The target is a bacterial DUF4280 domain-containing protein.

Target sequence: MIPILTTASTVMCPHGGQALLITSNTDAVIAGAPALLQTDVHPIVGCPFTPVAYSPCLTIQWVTGATQTSVRGVPMLLQNSVGLCLNAAQAPQGTAIVVQVQQQAKGI

Starting binder sequence: SEEQARLRKENKELKAKLSGSTLSLETVRKLTAEFDKAVAENGGDDTKSYKIIKKFLEAILKAVEAES

A model of the two together, with the target as the first chain:
């Protein structure tokens, strides 16, 4: 059982950018906040990544989600879900890091 | 290039296969650290970037199958 991600979670890219956890889910509230879905695209703000030139992470694309916990057939996101942090060219530059998540409600 | 287009298509198909999949936290941390390192070492070669992503997605899929 793994904690469920909600709009109240804290998610960052590996470079210190912070995700804006906006969701289309209006149905499922977990620990007082809307649950996040695998189909959500989360903007990242404040990423300073400059490998050769300035190339900040701008969005998270989630490639895994819960297998048994869903909203209308769409998997919810868990602490162990894998998100790709993408730059402006849609190129992955790292993976999302869950820094804080509620510990009350858990899924698979 | 035809190789880049093929790799993009394969990566899209791998992402679709992973939808609704899950892994242990230990496995996720290991595979993402390996991917993050490979990305950091890549010097902007687009074809190599698609191969790094493909290898990562394949490793995730293999781990999902092993843990299921």
């Amino acid at each position: 059982m793994i904690p469920i991600l909600t709009t109240a979670s804290t998610v960052m890219c590996p470079h210190g950018g912070q995700a804006l956890l906006i969701t289309s889910n209006t149905d499922a509230v977990i620990a007082g906040a809307p649950a996040l879905l695998q189909t959500d695209v989360h903007p990242i703000v404040g990423c300073p990544f400059t490998p050769v030139a300035y190339s900040p992470c701008l969005t998270i694309q989630w490639v895994t989600g819960a297998t048994q916990t869903s909203v209308r057939g769409v998997p919810m996101l868990l602490q162990n879900s894998v998100g790709l942090c993408l730059n402006a060219a849609q190129a992955p530059q790292g993976t999302a890091i869950v820094v804080q998540v509620q510990q009350q409600a858990k899924g698979i | 290039s035809e190789e880049q287009a093929r790799l993009r298509k394969e990566n899209k198909e791998l992402k679709a296969k992973l939808s609704g999949s899950t892994l242990s936290l230990e496995t996720v941390r290991k595979l993402t650290a390996e991917f993050d390192k490979a990305v950091a070492e890549n010097g902007g070669d687009d074809t190599k970037s698609y191969k790094i992503i493909k290898k990562f997605l394949e490793a995730i899929l293999k781990a999902v199958e092993a843990e299921s």

All structures and outcomes here are computed, so "better" and "worse" describe the predicted quality of an interface, with no experiment behind them.

## Design 1: S21Y and L25K

With S21Y and L25K, the binder is predicted to bind worse than the starting sequence, which remains the template for further mutations. In the template, loop residue S21 grazes target T64, G65 and T67, while L25 in helix 2 rests against target Q79 and N80. The mutant cannot be placed reliably on the target, so its contacts are unknown, and neither mutation can be blamed alone.

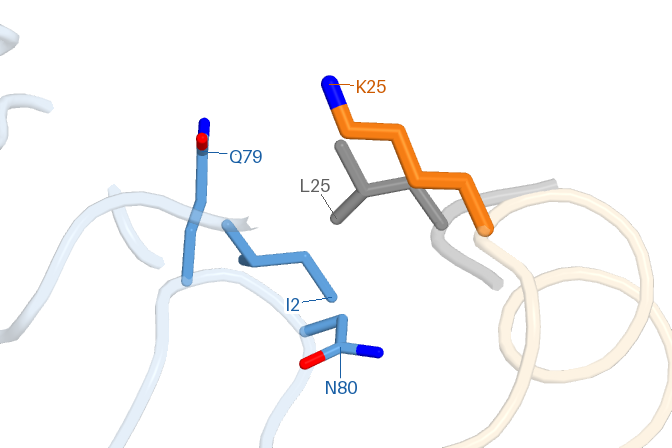
L25K is shown near target I2, Q79 and N80, with the old side chain in gray, the new one in orange and target residues in blue. These views use one predicted model apiece and draw its polar contacts as dashes; some don't hold up in repeat predictions, and the text doesn't count them.

## Design 2: T22K and V28A

Combining T22K with V28A gives a poorer predicted binder, and both are dropped. The binder's loop residue T22 lies against target T67 and hydrogen-bonds to N80, while its helix 2 residue V28 meets target N80 and V82. Alanine may be too short to fill that space, but the mutant has no dependable bound structure in which to check this, and the lysine could equally be responsible.

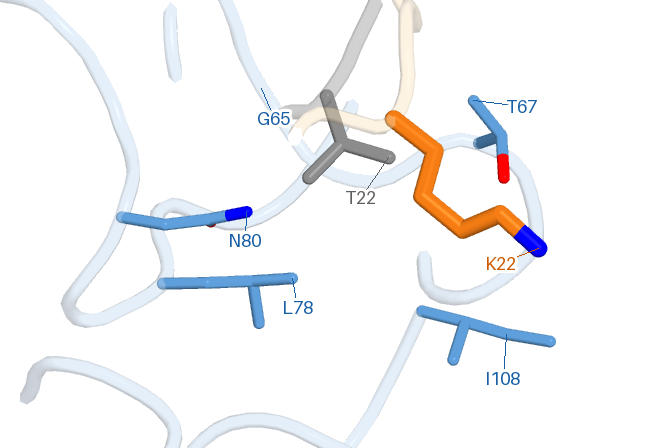
T22K is shown with target T67, N80 and I108.

## Design 3: T22Q

The single mutation T22Q is predicted to strengthen binding. Glutamine keeps the loop's contact with target T67 and extends to I108, although threonine's hydrogen bond to target N80 is absent from this model. The longer, uncharged side chain probably covers enough extra surface to compensate. This design becomes the template.

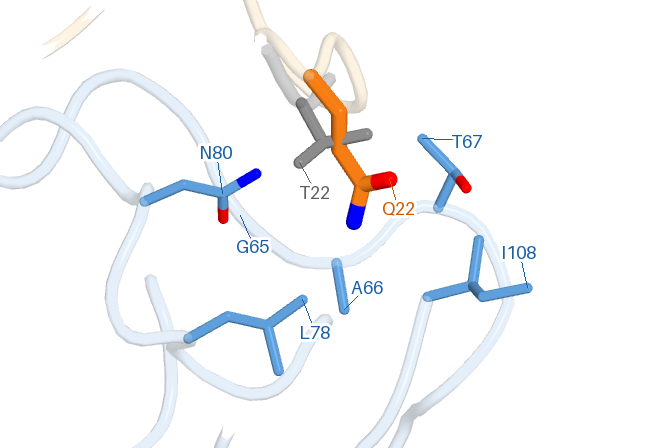
T22Q is shown beside target T67, L78, N80 and I108.

## Design 4: G20Q

G20Q, in the same loop, underperforms the template in silico. Glycine lies lightly against target Q38, G65, A66 and T67, whereas glutamine retains only a faint contact with T67. Having no side chain, glycine can approach a surface closely and adopt backbone angles that other residues disfavor, and either property may matter here. G20 stays.

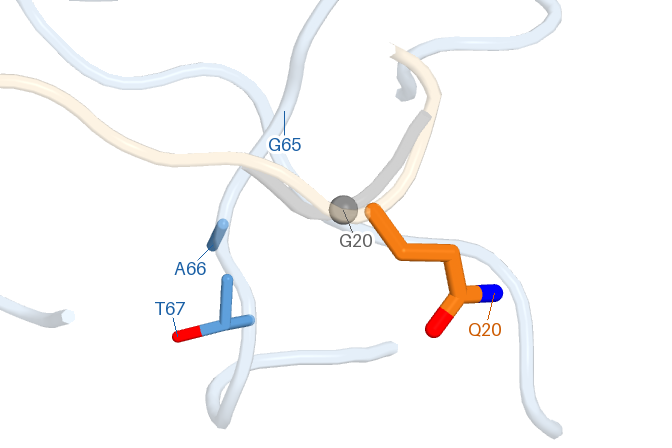
G20Q is shown next to target G65, A66 and T67.

## Design 5: V28K

The helix 2 mutation V28K yields a better predicted binder. Where valine contacts target N80 and V82, lysine lies along N80 and S81 and hydrogen-bonds to the backbone of Q79 and S81. Loops often expose carbonyl oxygens, and a long side chain ending in a hydrogen-bond donor suits them, which plausibly explains the gain. K28 joins Q22 in the template.

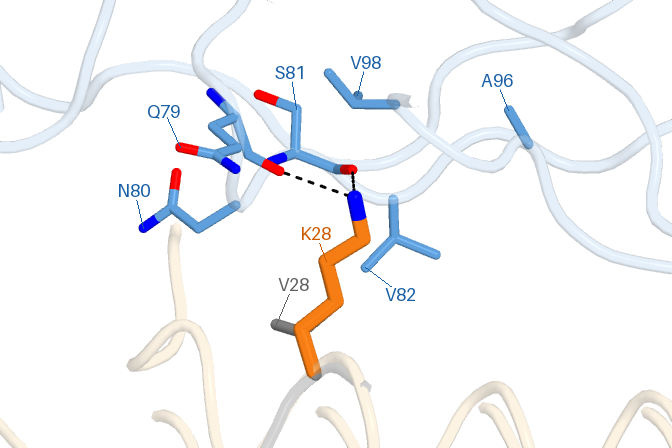
V28K is shown with target Q79, N80, S81 and V82.

## Design 6: G43A

With G43A, the design is predicted to bind far better. In the loop between binder helices 2 and 3, glycine only brushes target V52, whereas alanine settles against target P51. Elsewhere, binder K15 gains a contact with target L84. A methyl group complements proline's nonpolar ring and also restricts the backbone, so added packing and a steadier loop may both contribute. A43 is carried forward.

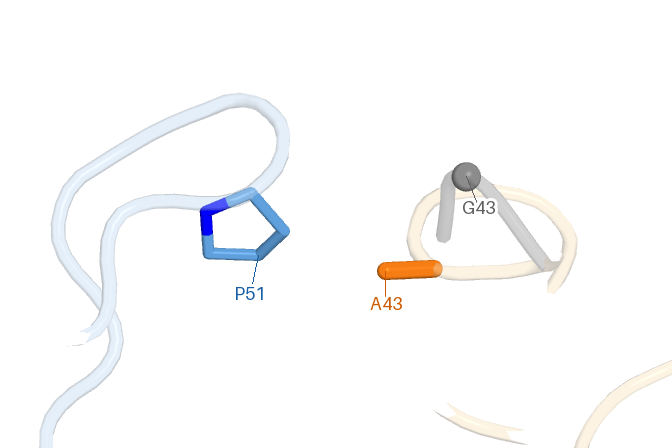
G43A is shown beside target P51.

## Design 7: L18Y

L18Y, in helix 1, is predicted to weaken binding greatly. Leucine makes marginal contact with target V63 and T64, tyrosine finds no lasting partner, and binder F56 loses its contact with target L84. The bulky ring may disturb how the binder sits on the target, though these contact changes hardly account for so large an effect. The template keeps L18.

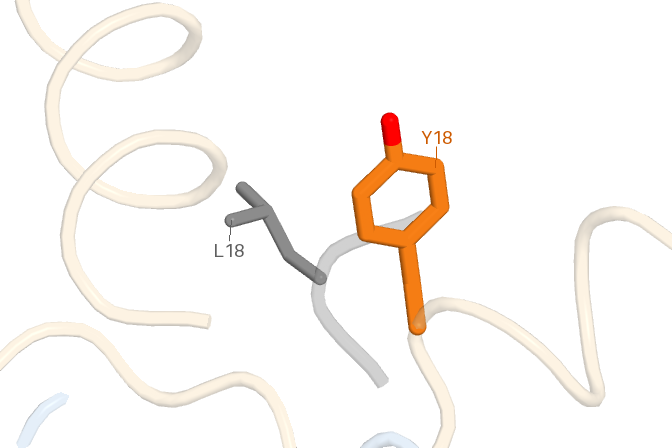
L18Y is shown with the old binder laid onto the new pose and no target residue close enough to draw.

## Design 8: D46V

D46V leaves predicted binding about the same. Neither aspartate nor valine at this helix 3 position makes a persistent contact with the target, which probably explains why exchanging a charge for a nonpolar group matters so little. The mutation is not retained.

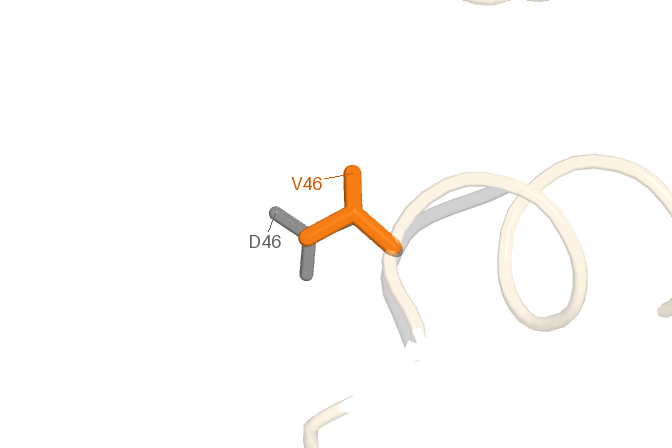
D46V is shown with no target residue within drawing range.

## Design 9: G20P and S21K

The pair G20P and S21K makes a much poorer predicted binder. In the current template, the backbone of G20 hydrogen-bonds to target Q38. Proline loses that bond and only skims target G65 and T67, while binder position 21 keeps its backbone-to-backbone bond with target G65 as either serine or lysine. Proline, which is rigid and lacks an amide hydrogen, is thus the likelier cause, although the pair does not isolate it. Both are discarded.

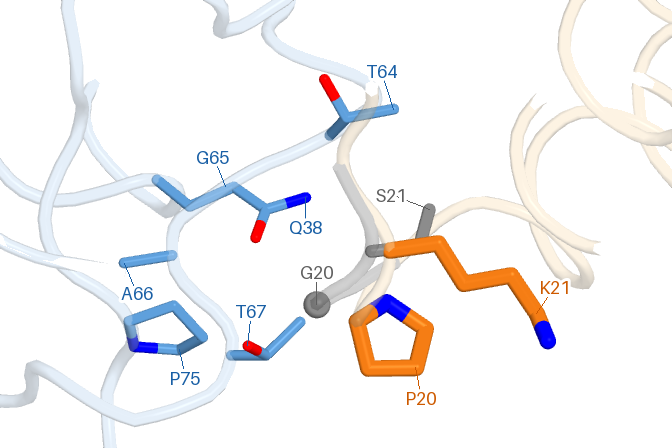
G20P and S21K are shown with target Q38, G65 and T67.

## Design 10: F56H

The F56H design is predicted to bind far worse than the template. From helix 3, phenylalanine presses against target V82, L84 and T95, all of which histidine scarcely reaches. Other contacts shift: binder F35 and I53 pick up target L84, for example, while binder K15 loses it. A smaller, more polar ring appears ill suited to this largely hydrophobic patch, so F56 remains.

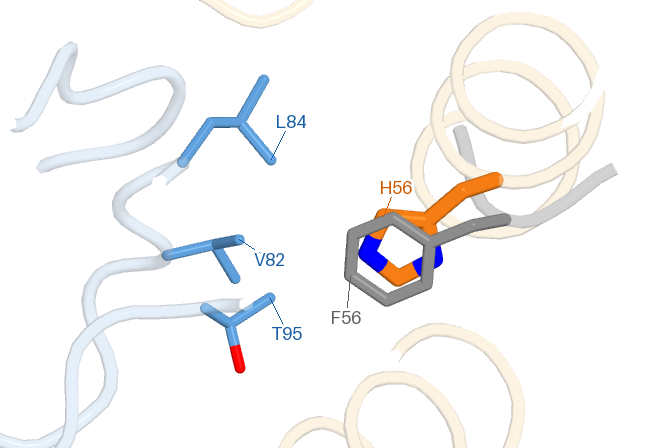
F56H is shown against target V82, L84 and T95.

## Design 11: S19R and Q22E

Together, S19R and Q22E underperform in silico by a wide margin, and neither is kept. Binder S19 sits at the fringe of target Q38 and V63, while arginine contacts target P75 instead. Glutamate preserves the contacts with target T67 and I108 but lacks the hydrogen bond to N80 that Q22 makes in the current template. Either arginine's bulk or the loss of glutamine's amide could be responsible.

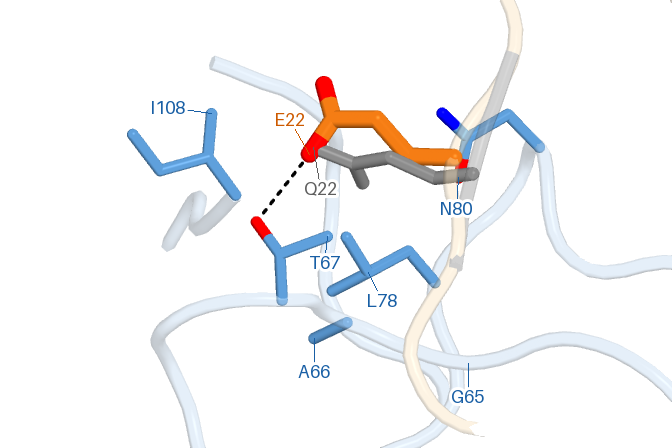
Q22E is shown among target T67, N80 and I108.

## Design 12: Y50A and I53L

Introducing Y50A and I53L into helix 3 is predicted to strengthen binding. Alanine gives up only tyrosine's glancing contact with target A91, while leucine keeps isoleucine's contact with target P92 and adds L84. Binder F35 also gains target L84 and P92, and binder A43 gains target F49, although binder K15 and D36 lose target L84 and P14, respectively. The hydrophobic surfaces seem to fit more closely, but neither mutation can take sole credit. Both enter the template.

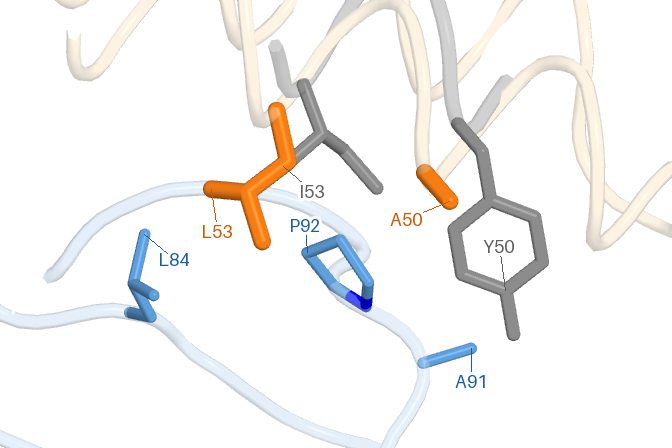
I53L and Y50A are shown with target L84, A91 and P92.

## Design 13: G20I

G20I produces a far poorer predicted binder and is set aside. Isoleucine contacts target T67 and P75 but forfeits glycine's backbone hydrogen bond to target Q38. Binder S19 now bonds to Q38 through its backbone instead of its side chain, and binder A43 loses target F49. Taken with the glutamine and proline variants, this suggests that the loop needs glycine's small size or flexibility.

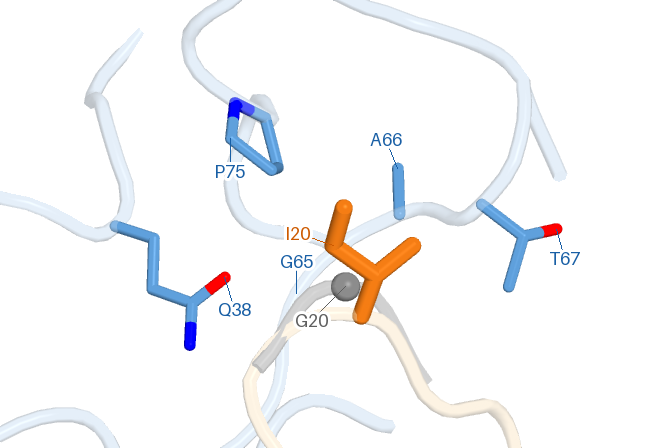
G20I is shown near target Q38, T67 and P75.

## Design 14: S19K and F35S

A design carrying S19K and F35S is predicted to bind much worse. Lysine loses serine's hydrogen bond to target Q38 and finds no stable substitute. In helix 2, F35 spans target L84, P92, G94 and T95, whereas serine just grazes the last two. The backbone bonds from binder G20 and S21 also vanish, and new contacts from binder T32 and V39 apparently fail to compensate. With two regions altered at once, the cost cannot be apportioned. The template is unchanged.

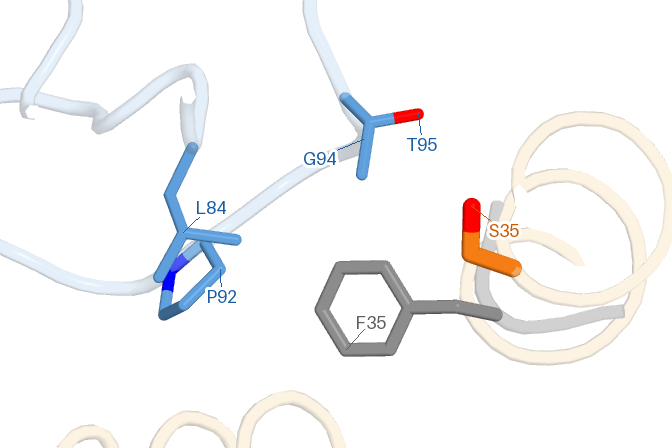
F35S is shown with target L84, P92, G94 and T95.

## Design 15: S49N and I60M

With S49N and I60M in helix 3, the design roughly matches the template in silico. Asparagine gives up serine's slight contact with target P92, and methionine rests on target V82 as isoleucine does, suggesting that either nonpolar side chain can serve. Binder L18 and K28 gain contacts with target T64 and V82, respectively, without evident benefit. Neither mutation is adopted.

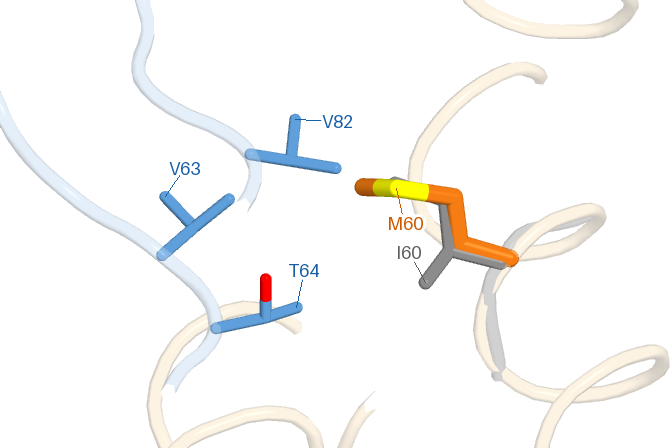
I60M is shown beside target V63, T64 and V82.

## Design 16: K28Q

K28Q has little effect on predicted binding. Glutamine maintains the contact with target N80 and the hydrogen bond to the S81 backbone, but loses the bond to Q79. Meanwhile, binder Q22 bonds to target N80, and binder T32 meets target V82. A long hydrogen-bond donor therefore seems to matter more here than a positive charge. The template retains K28.

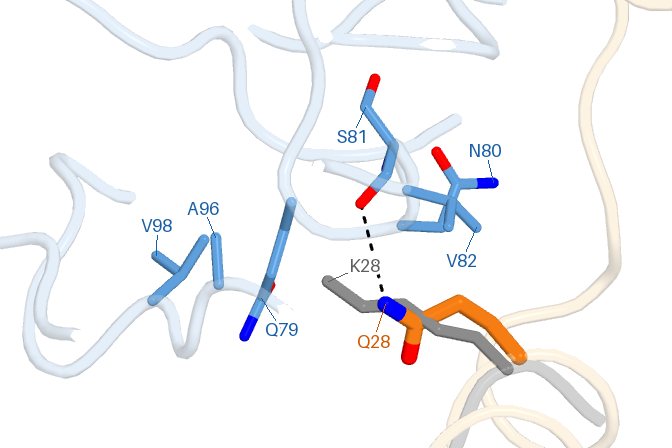
K28Q is shown with target Q79, N80 and S81.

## Design 17: D36S and L53W

Pairing D36S with L53W is predicted to weaken binding sharply. In helix 2, D36 lies against target G94 and hydrogen-bonds to both the backbone and side chain of T95, while serine merely brushes target P14. Tryptophan keeps leucine's partners, adds target Q61, V63 and L86, and bonds to the Q90 backbone. However, binder K15 loses target Q61 and V63, and binder S19 loses its bond to target Q38. The large ring may displace useful interactions, the missing aspartate may be costly, or both. Neither mutation is kept.

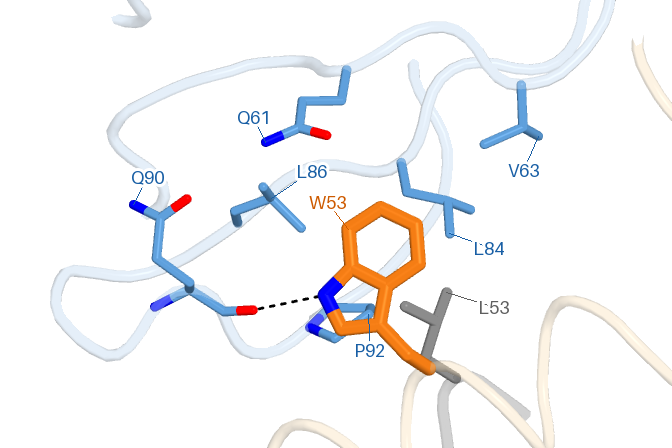
L53W is shown with target Q61, V63, L84, L86, Q90 and P92, with the old binder laid onto the new pose.

## What the predictions favor

Design 12 is the best of the series. It carries T22Q, V28K, G43A, Y50A and I53L, and is predicted to bind far better than the starting binder, with a confidently modelled interface.

Final binder sequence: SEEQARLRKENKELKAKLSGSQLSLETKRKLTAEFDKAVAENAGDDTKSAKILKKFLEAILKAVEAES

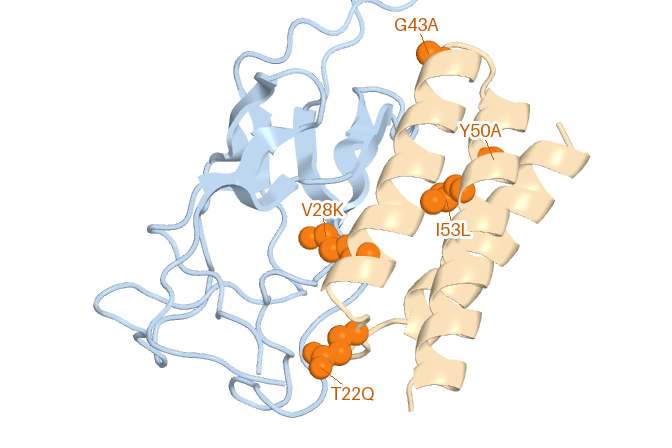
The whole final complex is shown with the target in pale blue, the binder in pale orange and side chains that differ from the start as orange spheres.

The predictions favor a hydrophobic center, in which binder F35, L53, F56 and I60 cover target V82, L84, P92, G94 and T95. Position 56 prefers a large nonpolar ring to a polar one, while position 60 appears to accept methionine. To one side, a small nonpolar residue at binder position 43 meets target F49 and P51.

Hydrogen bonds surround this center. Binder K15 bonds to target Q61, binder D36 to target T95, and a long donor at position 28, lysine or glutamine, to the target backbone around S81. The binder's first loop follows the surface closely: S19 and G20 bond to target Q38, the backbones of S21 and L23 bond to target G65 and N80, respectively, and a neutral glutamine at position 22 reaches target T67 and I108.

The clearest changes to avoid in the binder are replacing G20, placing tyrosine at position 18 and placing histidine at position 56. Paired mutations also caution, less conclusively, against long basic residues at 19, charges at 22 or 25, serine at 35 or 36, and tryptophan at 53. Overall, the predictions favor added contact that leaves the hydrophobic center and the loop's backbone hydrogen bonds intact.